# Designing an antibody against a DUF2171 protein

The target was a DUF2171 domain-containing protein from Methylovorus, possibly a single domain of a longer chain. The binder was an antibody Fv, numbered sequentially along each chain. All structures and binding outcomes here were computed, and none was measured.

Target sequence: MSVSHAILPGMPVLSAQNTKVGTVDGLEGTNLIKLTKDEQGQHHYIPKDWVASTDNAEVKLSCDEKRAVSEWLTQPN

Starting design: VH: EVQLLESGGGLVQPGGSLRLSCAASGFDFSEYYMAWVRQAPGKGLEWVSRIYGLRNLTHYADSVKGRFTISRDNSKNTLYLQMNSLRAEDTAVYYCAGASLVEDDDGWLWVEEYYQHWGQGTLVTVSS VL: DIQMTQSPSSLSASVGDRVTITCRASQSIYDYLAWYQQKPGKAPKLLIYKASTLQTGVPSRFSGSGSGTEFSLTISGLQPDDFATYYCQQYQGSPVTFGQGTKVEIK

This is the structural model for those sequences.
Amino acid sequence: MSVSHAILPGMPVLSAQNTKVGTVDGLEGTNLIKLTKDEQGQHHYIPKDWVASTDNAEVKLSCDEKRAVSEWLTQPN
Amino acid sequence: EVQLLESGGGLVQPGGSLRLSCAASGFDFSEYYMAWVRQAPGKGLEWVSRIYGLRNLTHYADSVKGRFTISRDNSKNTLYLQMNSLRAEDTAVYYCAGASLVEDDDGWLWVEEYYQHWGQGTLVTVSS
Amino acid sequence: DIQMTQSPSSLSASVGDRVTITCRASQSIYDYLAWYQQKPGKAPKLLIYKASTLQTGVPSRFSGSGSGTEFSLTISGLQPDDFATYYCQQYQGSPVTFGQGTKVEIK
């Protein structure tokens, strides 16, 4: 299996327009990507199915940054 | 078959430096996370650092951040831990360990960081 | 960091006994838990991953259970080879963390 399909801690997470949404902290349960803490020390969680690709050691989302920030979770579930 | 062999441990004074090596065989950089885990004499296990393959993704325990550097040489299939500014509390057996990537139901690869493979360990003693 | 607390710290048992070691996480780790056995002077050996899945080559007298925050390792019919220290380890969060260990000694 190629590492181009890997979602790893430390990878930047980018919107569809290549703006930074966060950094991967890991998989939370089976369906959420946990992002590293933001400036307020808060983790955010995004659906795994938002991922479009992982080329170039970057997690590229299918949605724009505005949607990602408006819909991301502040706790699992 | 993955085999791991650590070397480079020894006695060093506080503030000194030491470089540990871990020779690996049966190992594909695209399939394994490599880590250093240490154990102080008579104590439990403590994760120190991890590195993933060719992407140079590294992570460190807070207790060693800024002092230790994990690296690997793909041509030699060897993992390293450069330890600088050593302190008495760094005294431990240092293990090299490996974890594989796991594919989820959607075809994405993740680290499930439990260690199937361990070296024999190398003792680092930091004595003032 | 996710704290892992093992109980008991040590226990004495006889060959043939059933022993249970518990491990508690400070927050849910789902089933992302591993158990290791370590003998003096040796590297840890993986026994169980994903809370209850036996690693290849591990005797079936070892079993794991639990999810969320509470987990157990059970040895049914303790053998001389099983006198060792056991560690749990979570791998849900970064960094991975270990319990403090449980020493199983001969009575």

The site included the target's N-terminal loop around H5 to P9, the stretch from L27 to G29, nearby I33, helical K48 and D49, and the loop from V51 to T54. Initially, the heavy chain covered most of this surface, while the light chain met L27 to G29.

## Trial 1: heavy-chain Y52F

Heavy-chain Y52F ranked lower than the starting design. This CDR-H2 tyrosine had rested against target L8. Phenylalanine lacks only the hydroxyl, but the variant could not be placed reliably on the target, leaving the cause unclear.

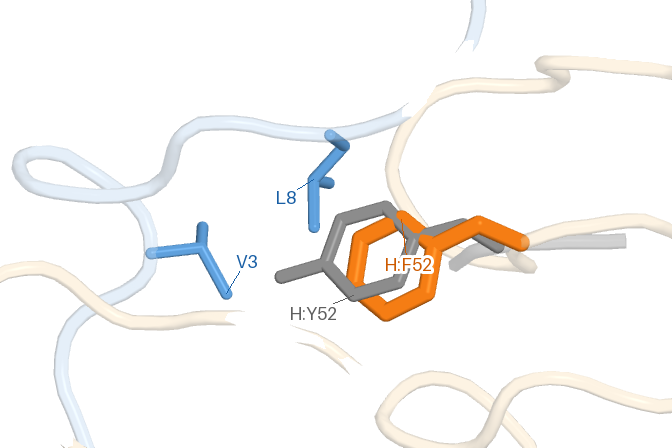
Heavy-chain Y52F near target V3 and L8, with the old side chain gray, the new one orange and target residues blue. Dashes in these pictures mark polar contacts in a single prediction; the text goes by what most predictions agree on, which may be fewer bonds.

## Trial 2: light-chain Q92R

Light-chain Q92R was predicted to destabilize the complex greatly. The CDR-L3 glutamine had hydrogen-bonded to target E28 and the L27 backbone. Arginine might seem a natural partner for glutamate, but no dependable binding geometry emerged. Its longer side chain may not have fitted.

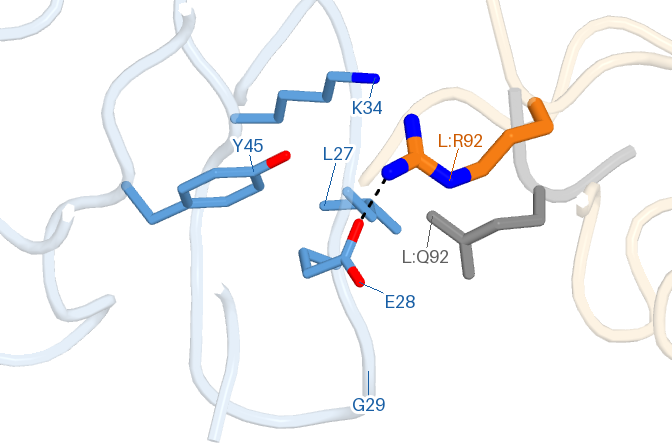
Light-chain Q92R with target L27, E28 and G29.

## Trial 3: heavy-chain D106M

Heavy-chain D106M ranked higher and became the best design so far. The CDR-H3 aspartate had formed a salt bridge with target K48. Methionine instead lay against K48 and D49, while heavy-chain D105 gained a bridge to K48. The swap probably added packing and removed a negative charge near D49 without sacrificing charge pairing.

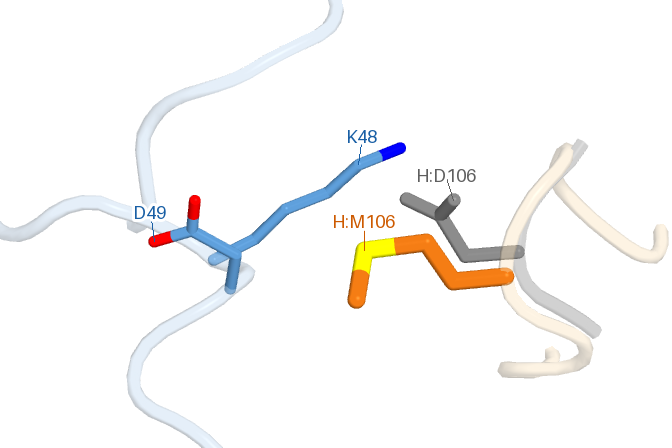
Heavy-chain D106M beside target K48 and D49.

## Trial 4: light-chain Y30H

With light-chain Y30H, the design ranked far lower. The CDR-L1 tyrosine had covered target E28 and G29 and hydrogen-bonded to E28. The variant's placement was uncertain, but histidine may have been too short to do both jobs.

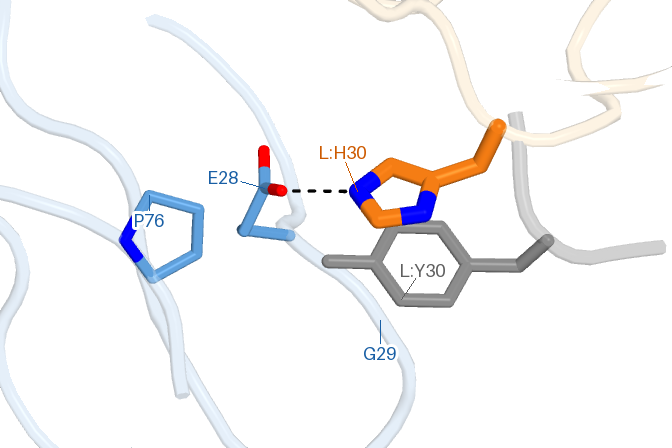
Light-chain Y30H with target E28, G29 and P76.

## Trial 5: heavy-chain Y52F

Heavy-chain Y52F, now tested alongside M106, left the ranking essentially unchanged and was not kept. Tyrosine only grazed target L8 in this background, whereas phenylalanine packed against V3 and L8. Heavy-chain H59 also gained a hydrogen bond to the target P9 backbone. The contrast with trial 1 suggested that a mutation's effect can depend on the rest of the design.

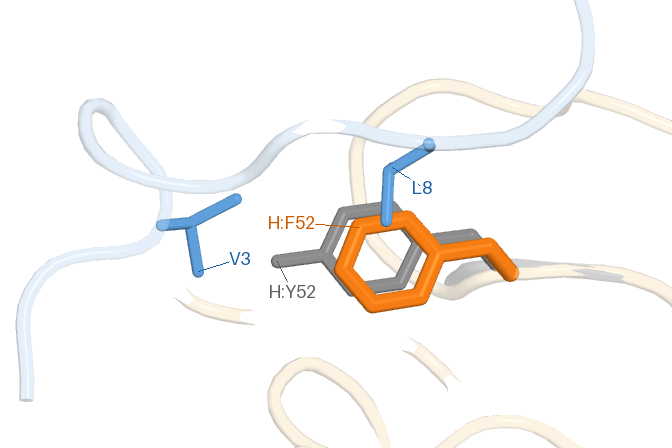
Heavy-chain Y52F beside target V3 and L8.

## Trial 6: light-chain S94L

Light-chain S94L ranked about level with the best design so far and was set aside. The CDR-L3 serine had made no consistent contact. Leucine reached target P9, but this extra nonpolar contact brought no predicted benefit.

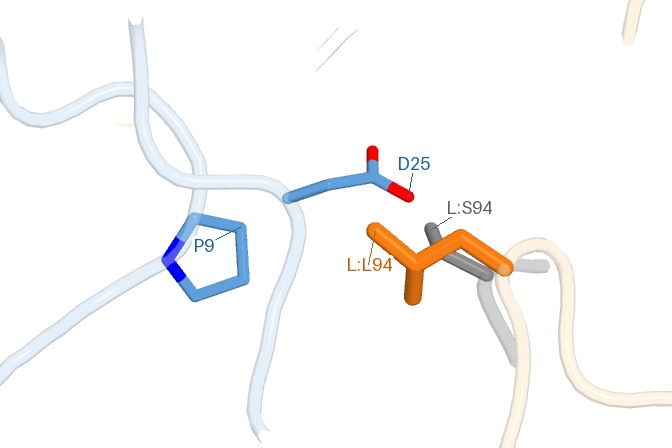
Light-chain S94L near target P9 and D25.

## Trial 7: heavy-chain V111N

Heavy-chain V111N was predicted to stabilize the complex and was carried forward with M106. The CDR-H3 valine had only brushed target L8, while asparagine settled against P9. Its small side chain, unbranched near the backbone, may have fitted the proline's surroundings better.

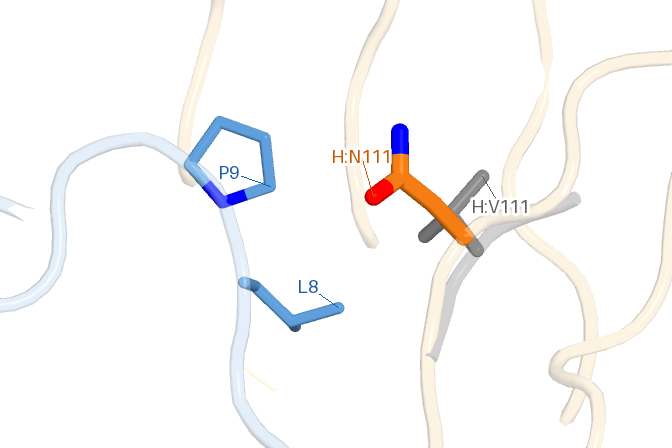
Heavy-chain V111N beside target L8 and P9.

## Trial 8: heavy-chain W110M

A large predicted destabilization followed heavy-chain W110M. The CDR-H3 tryptophan had spanned target I7, L27 and I33, whereas methionine retained only L27. A new contact between heavy-chain E31 and target M1 did not compensate. This hydrophobic patch seemed to need the breadth of the indole ring.

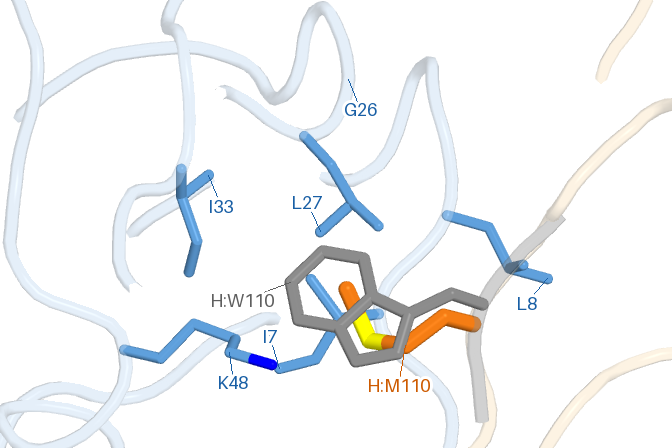
Heavy-chain W110M with target I7, L27, I33 and their neighbors.

## Trial 9: heavy-chain W108F

Heavy-chain W108F made little difference to the ranking, so tryptophan stayed. In CDR-H3, it had packed against target H5, I7, V51, S53 and T54. Phenylalanine kept I7, V51 and T54, and light-chain Q92 lost a hydrogen bond to the target G29 backbone. A smaller nonpolar ring apparently sufficed.

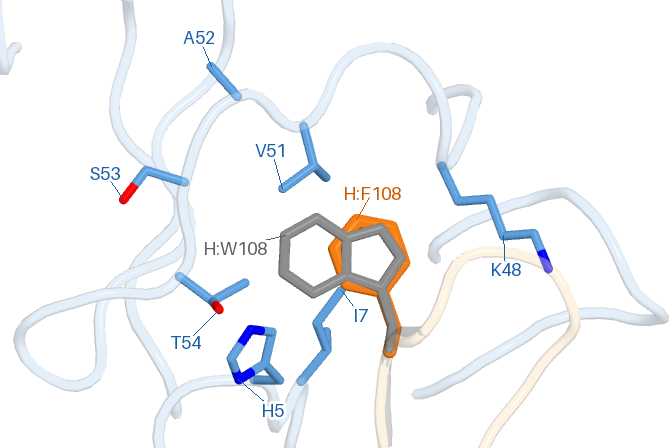
Heavy-chain W108F among target H5, I7, V51, S53 and T54.

## Trial 10: light-chain Y32R

Light-chain Y32R ranked higher and joined the two retained mutations. The CDR-L1 tyrosine had packed against target G29 and hydrogen-bonded to its backbone. Arginine kept a bond to that backbone and packed against L27 instead, although light-chain Q92 lost its own bond to G29. A long aliphatic stem with a polar tip probably suited this mixed surface.

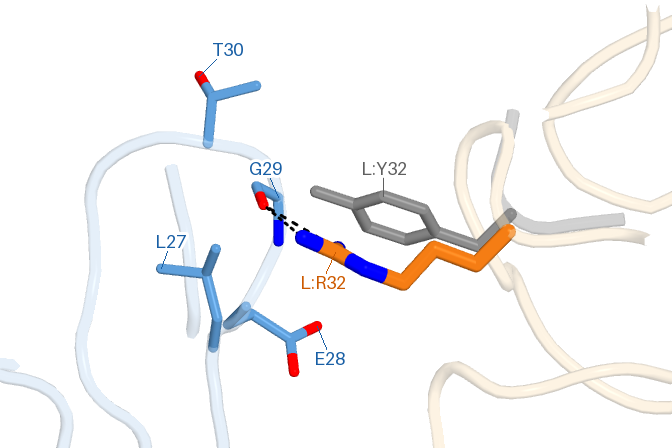
Light-chain Y32R with target L27, E28, G29 and T30.

## Trial 11: light-chain S94N

The ranking held roughly steady with light-chain S94N, which was not adopted. Unlike serine, asparagine hydrogen-bonded to the target D25 backbone. The bond may merely have replaced one with water, and neither substitution here had helped.

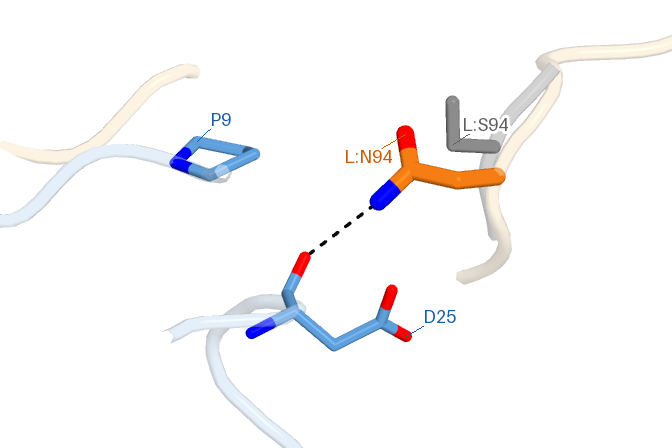
Light-chain S94N near target P9 and D25.

## Trial 12: heavy-chain N111F

Heavy-chain N111F was predicted to destabilize the complex. Phenylalanine gave up asparagine's contact with target P9 and only skimmed L8, while heavy-chain L109 lost its packing against target H5. The bulky ring may have disturbed the seating of CDR-H3.

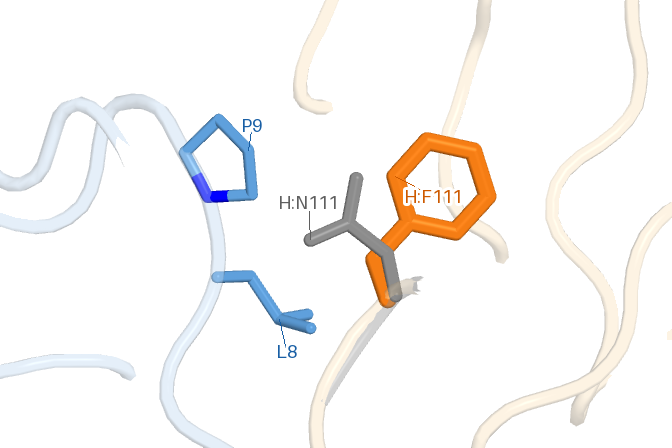
Heavy-chain N111F beside target L8 and P9.

## Trial 13: heavy-chain Y52M

Heavy-chain Y52M ranked far below the best design so far. Methionine touched target L8 and P9, just as tyrosine did by this stage, and heavy-chain L54 gained contact with L8. The contacts therefore did not explain the drop, though a rigid ring may have mattered.

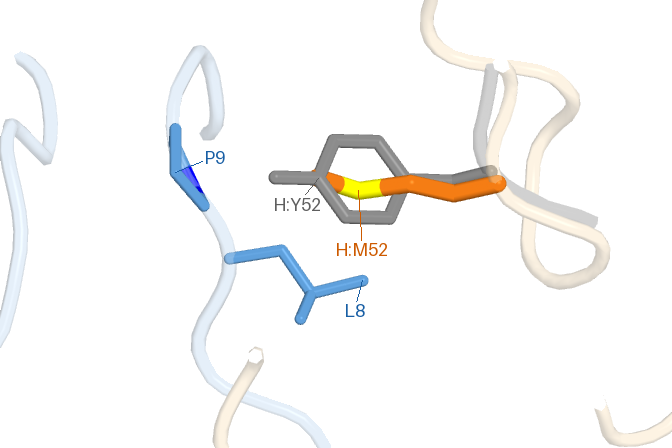
Heavy-chain Y52M beside target L8 and P9.

## Trial 14: heavy-chain R55E

Heavy-chain R55E had no clear effect on predicted stability and was dropped. This CDR-H2 arginine had initially reached target V3 and A57 but no longer made a lasting contact. Neither did glutamate, which probably explained why reversing the charge mattered so little.

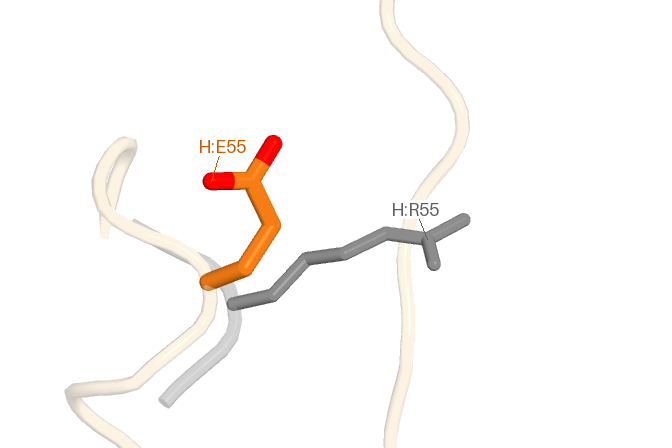
Heavy-chain R55E, with no target residue near enough to be drawn.

## Trial 15: heavy-chain D105Y

Introducing heavy-chain D105Y lowered the ranking sharply. The CDR-H3 aspartate's salt bridge to target K48 was exchanged for a hydrogen bond from tyrosine to N31. Unlike in trial 3, no new bridge replaced the lost one, which likely accounted for the cost.

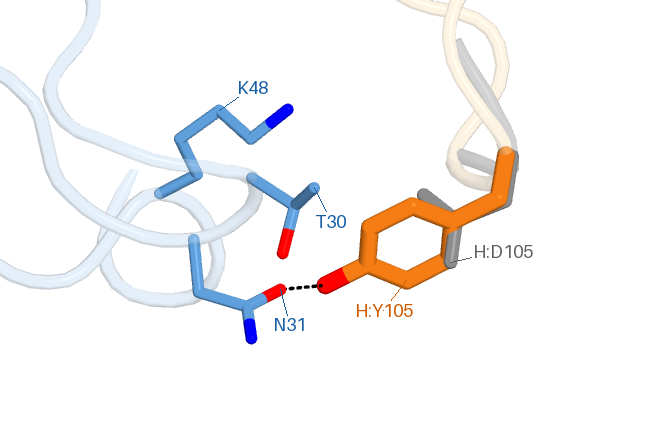
Heavy-chain D105Y with target T30, N31 and K48.

## Trial 16: heavy-chain N111D

Heavy-chain N111D ranked about the same, and asparagine was retained. Aspartate preserved the contact with target P9 and added L8. As the two side chains are similar in shape, fit appeared to matter more here than charge.

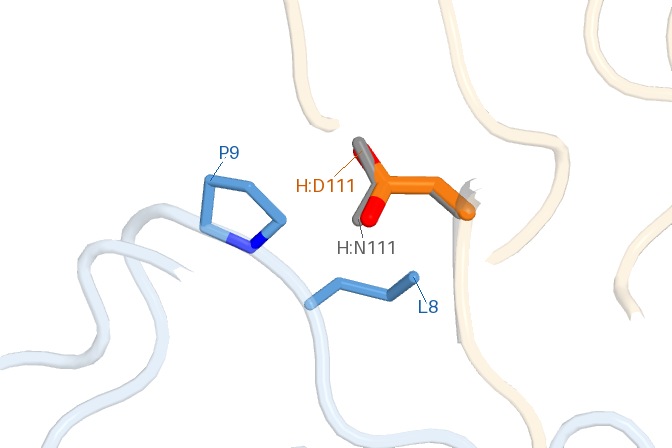
Heavy-chain N111D beside target L8 and P9.

## Trial 17: heavy-chain W108H

Heavy-chain W108H was predicted to destabilize the complex severely. Histidine kept target I7 and V51 but lost H5, S53 and T54. Since phenylalanine had been tolerated, this still smaller and more polar ring probably covered the hydrophobic surface too poorly.

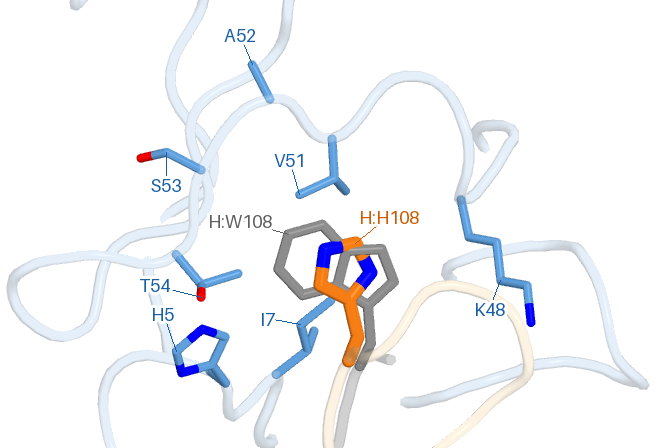
Heavy-chain W108H among target H5, I7, V51, S53 and T54.

## The final design

The overall best came from trial 10 and carried heavy-chain D106M+V111N and light-chain Y32R. It ranked far higher than the starting design, and its interface was predicted with confidence.

Final sequence: VH: EVQLLESGGGLVQPGGSLRLSCAASGFDFSEYYMAWVRQAPGKGLEWVSRIYGLRNLTHYADSVKGRFTISRDNSKNTLYLQMNSLRAEDTAVYYCAGASLVEDDMGWLWNEEYYQHWGQGTLVTVSS VL: DIQMTQSPSSLSASVGDRVTITCRASQSIYDRLAWYQQKPGKAPKLLIYKASTLQTGVPSRFSGSGSGTEFSLTISGLQPDDFATYYCQQYQGSPVTFGQGTKVEIK

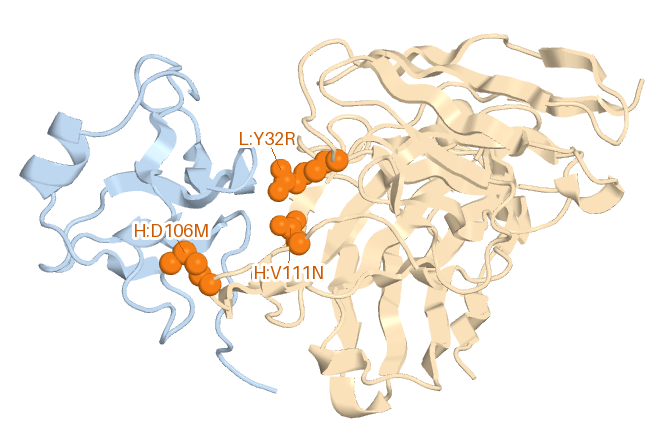
The final complex, with the target pale blue, the binder pale orange and the mutated side chains as orange spheres.

## What this target wants from a binder

The predictions favored a hydrophobic CDR-H3 core: heavy-chain W110 across target I7, L27 and I33, and tryptophan or phenylalanine at heavy-chain 108 against I7, V51 and T54. Between them, heavy-chain L109 made backbone hydrogen bonds to target H5 and I7, though it was never varied.

Around target K48, they favored acidic partners, heavy-chain D105 and the untested D104, with methionine at 106. Near target L8 and P9, they preferred asparagine or aspartate at heavy-chain 111 and an aromatic ring at 52, most dependably tyrosine. Along target L27 to G29, they favored the hydrogen-bonding side chains of light-chain Y30, R32 and Q92.

The predictions argued against methionine at heavy-chain 52 or 110, tyrosine at 105, histidine at 108 and phenylalanine at 111, and against light-chain Y30H and Q92R. The changes tried at heavy-chain 55 and light-chain 94 offered no predicted gain.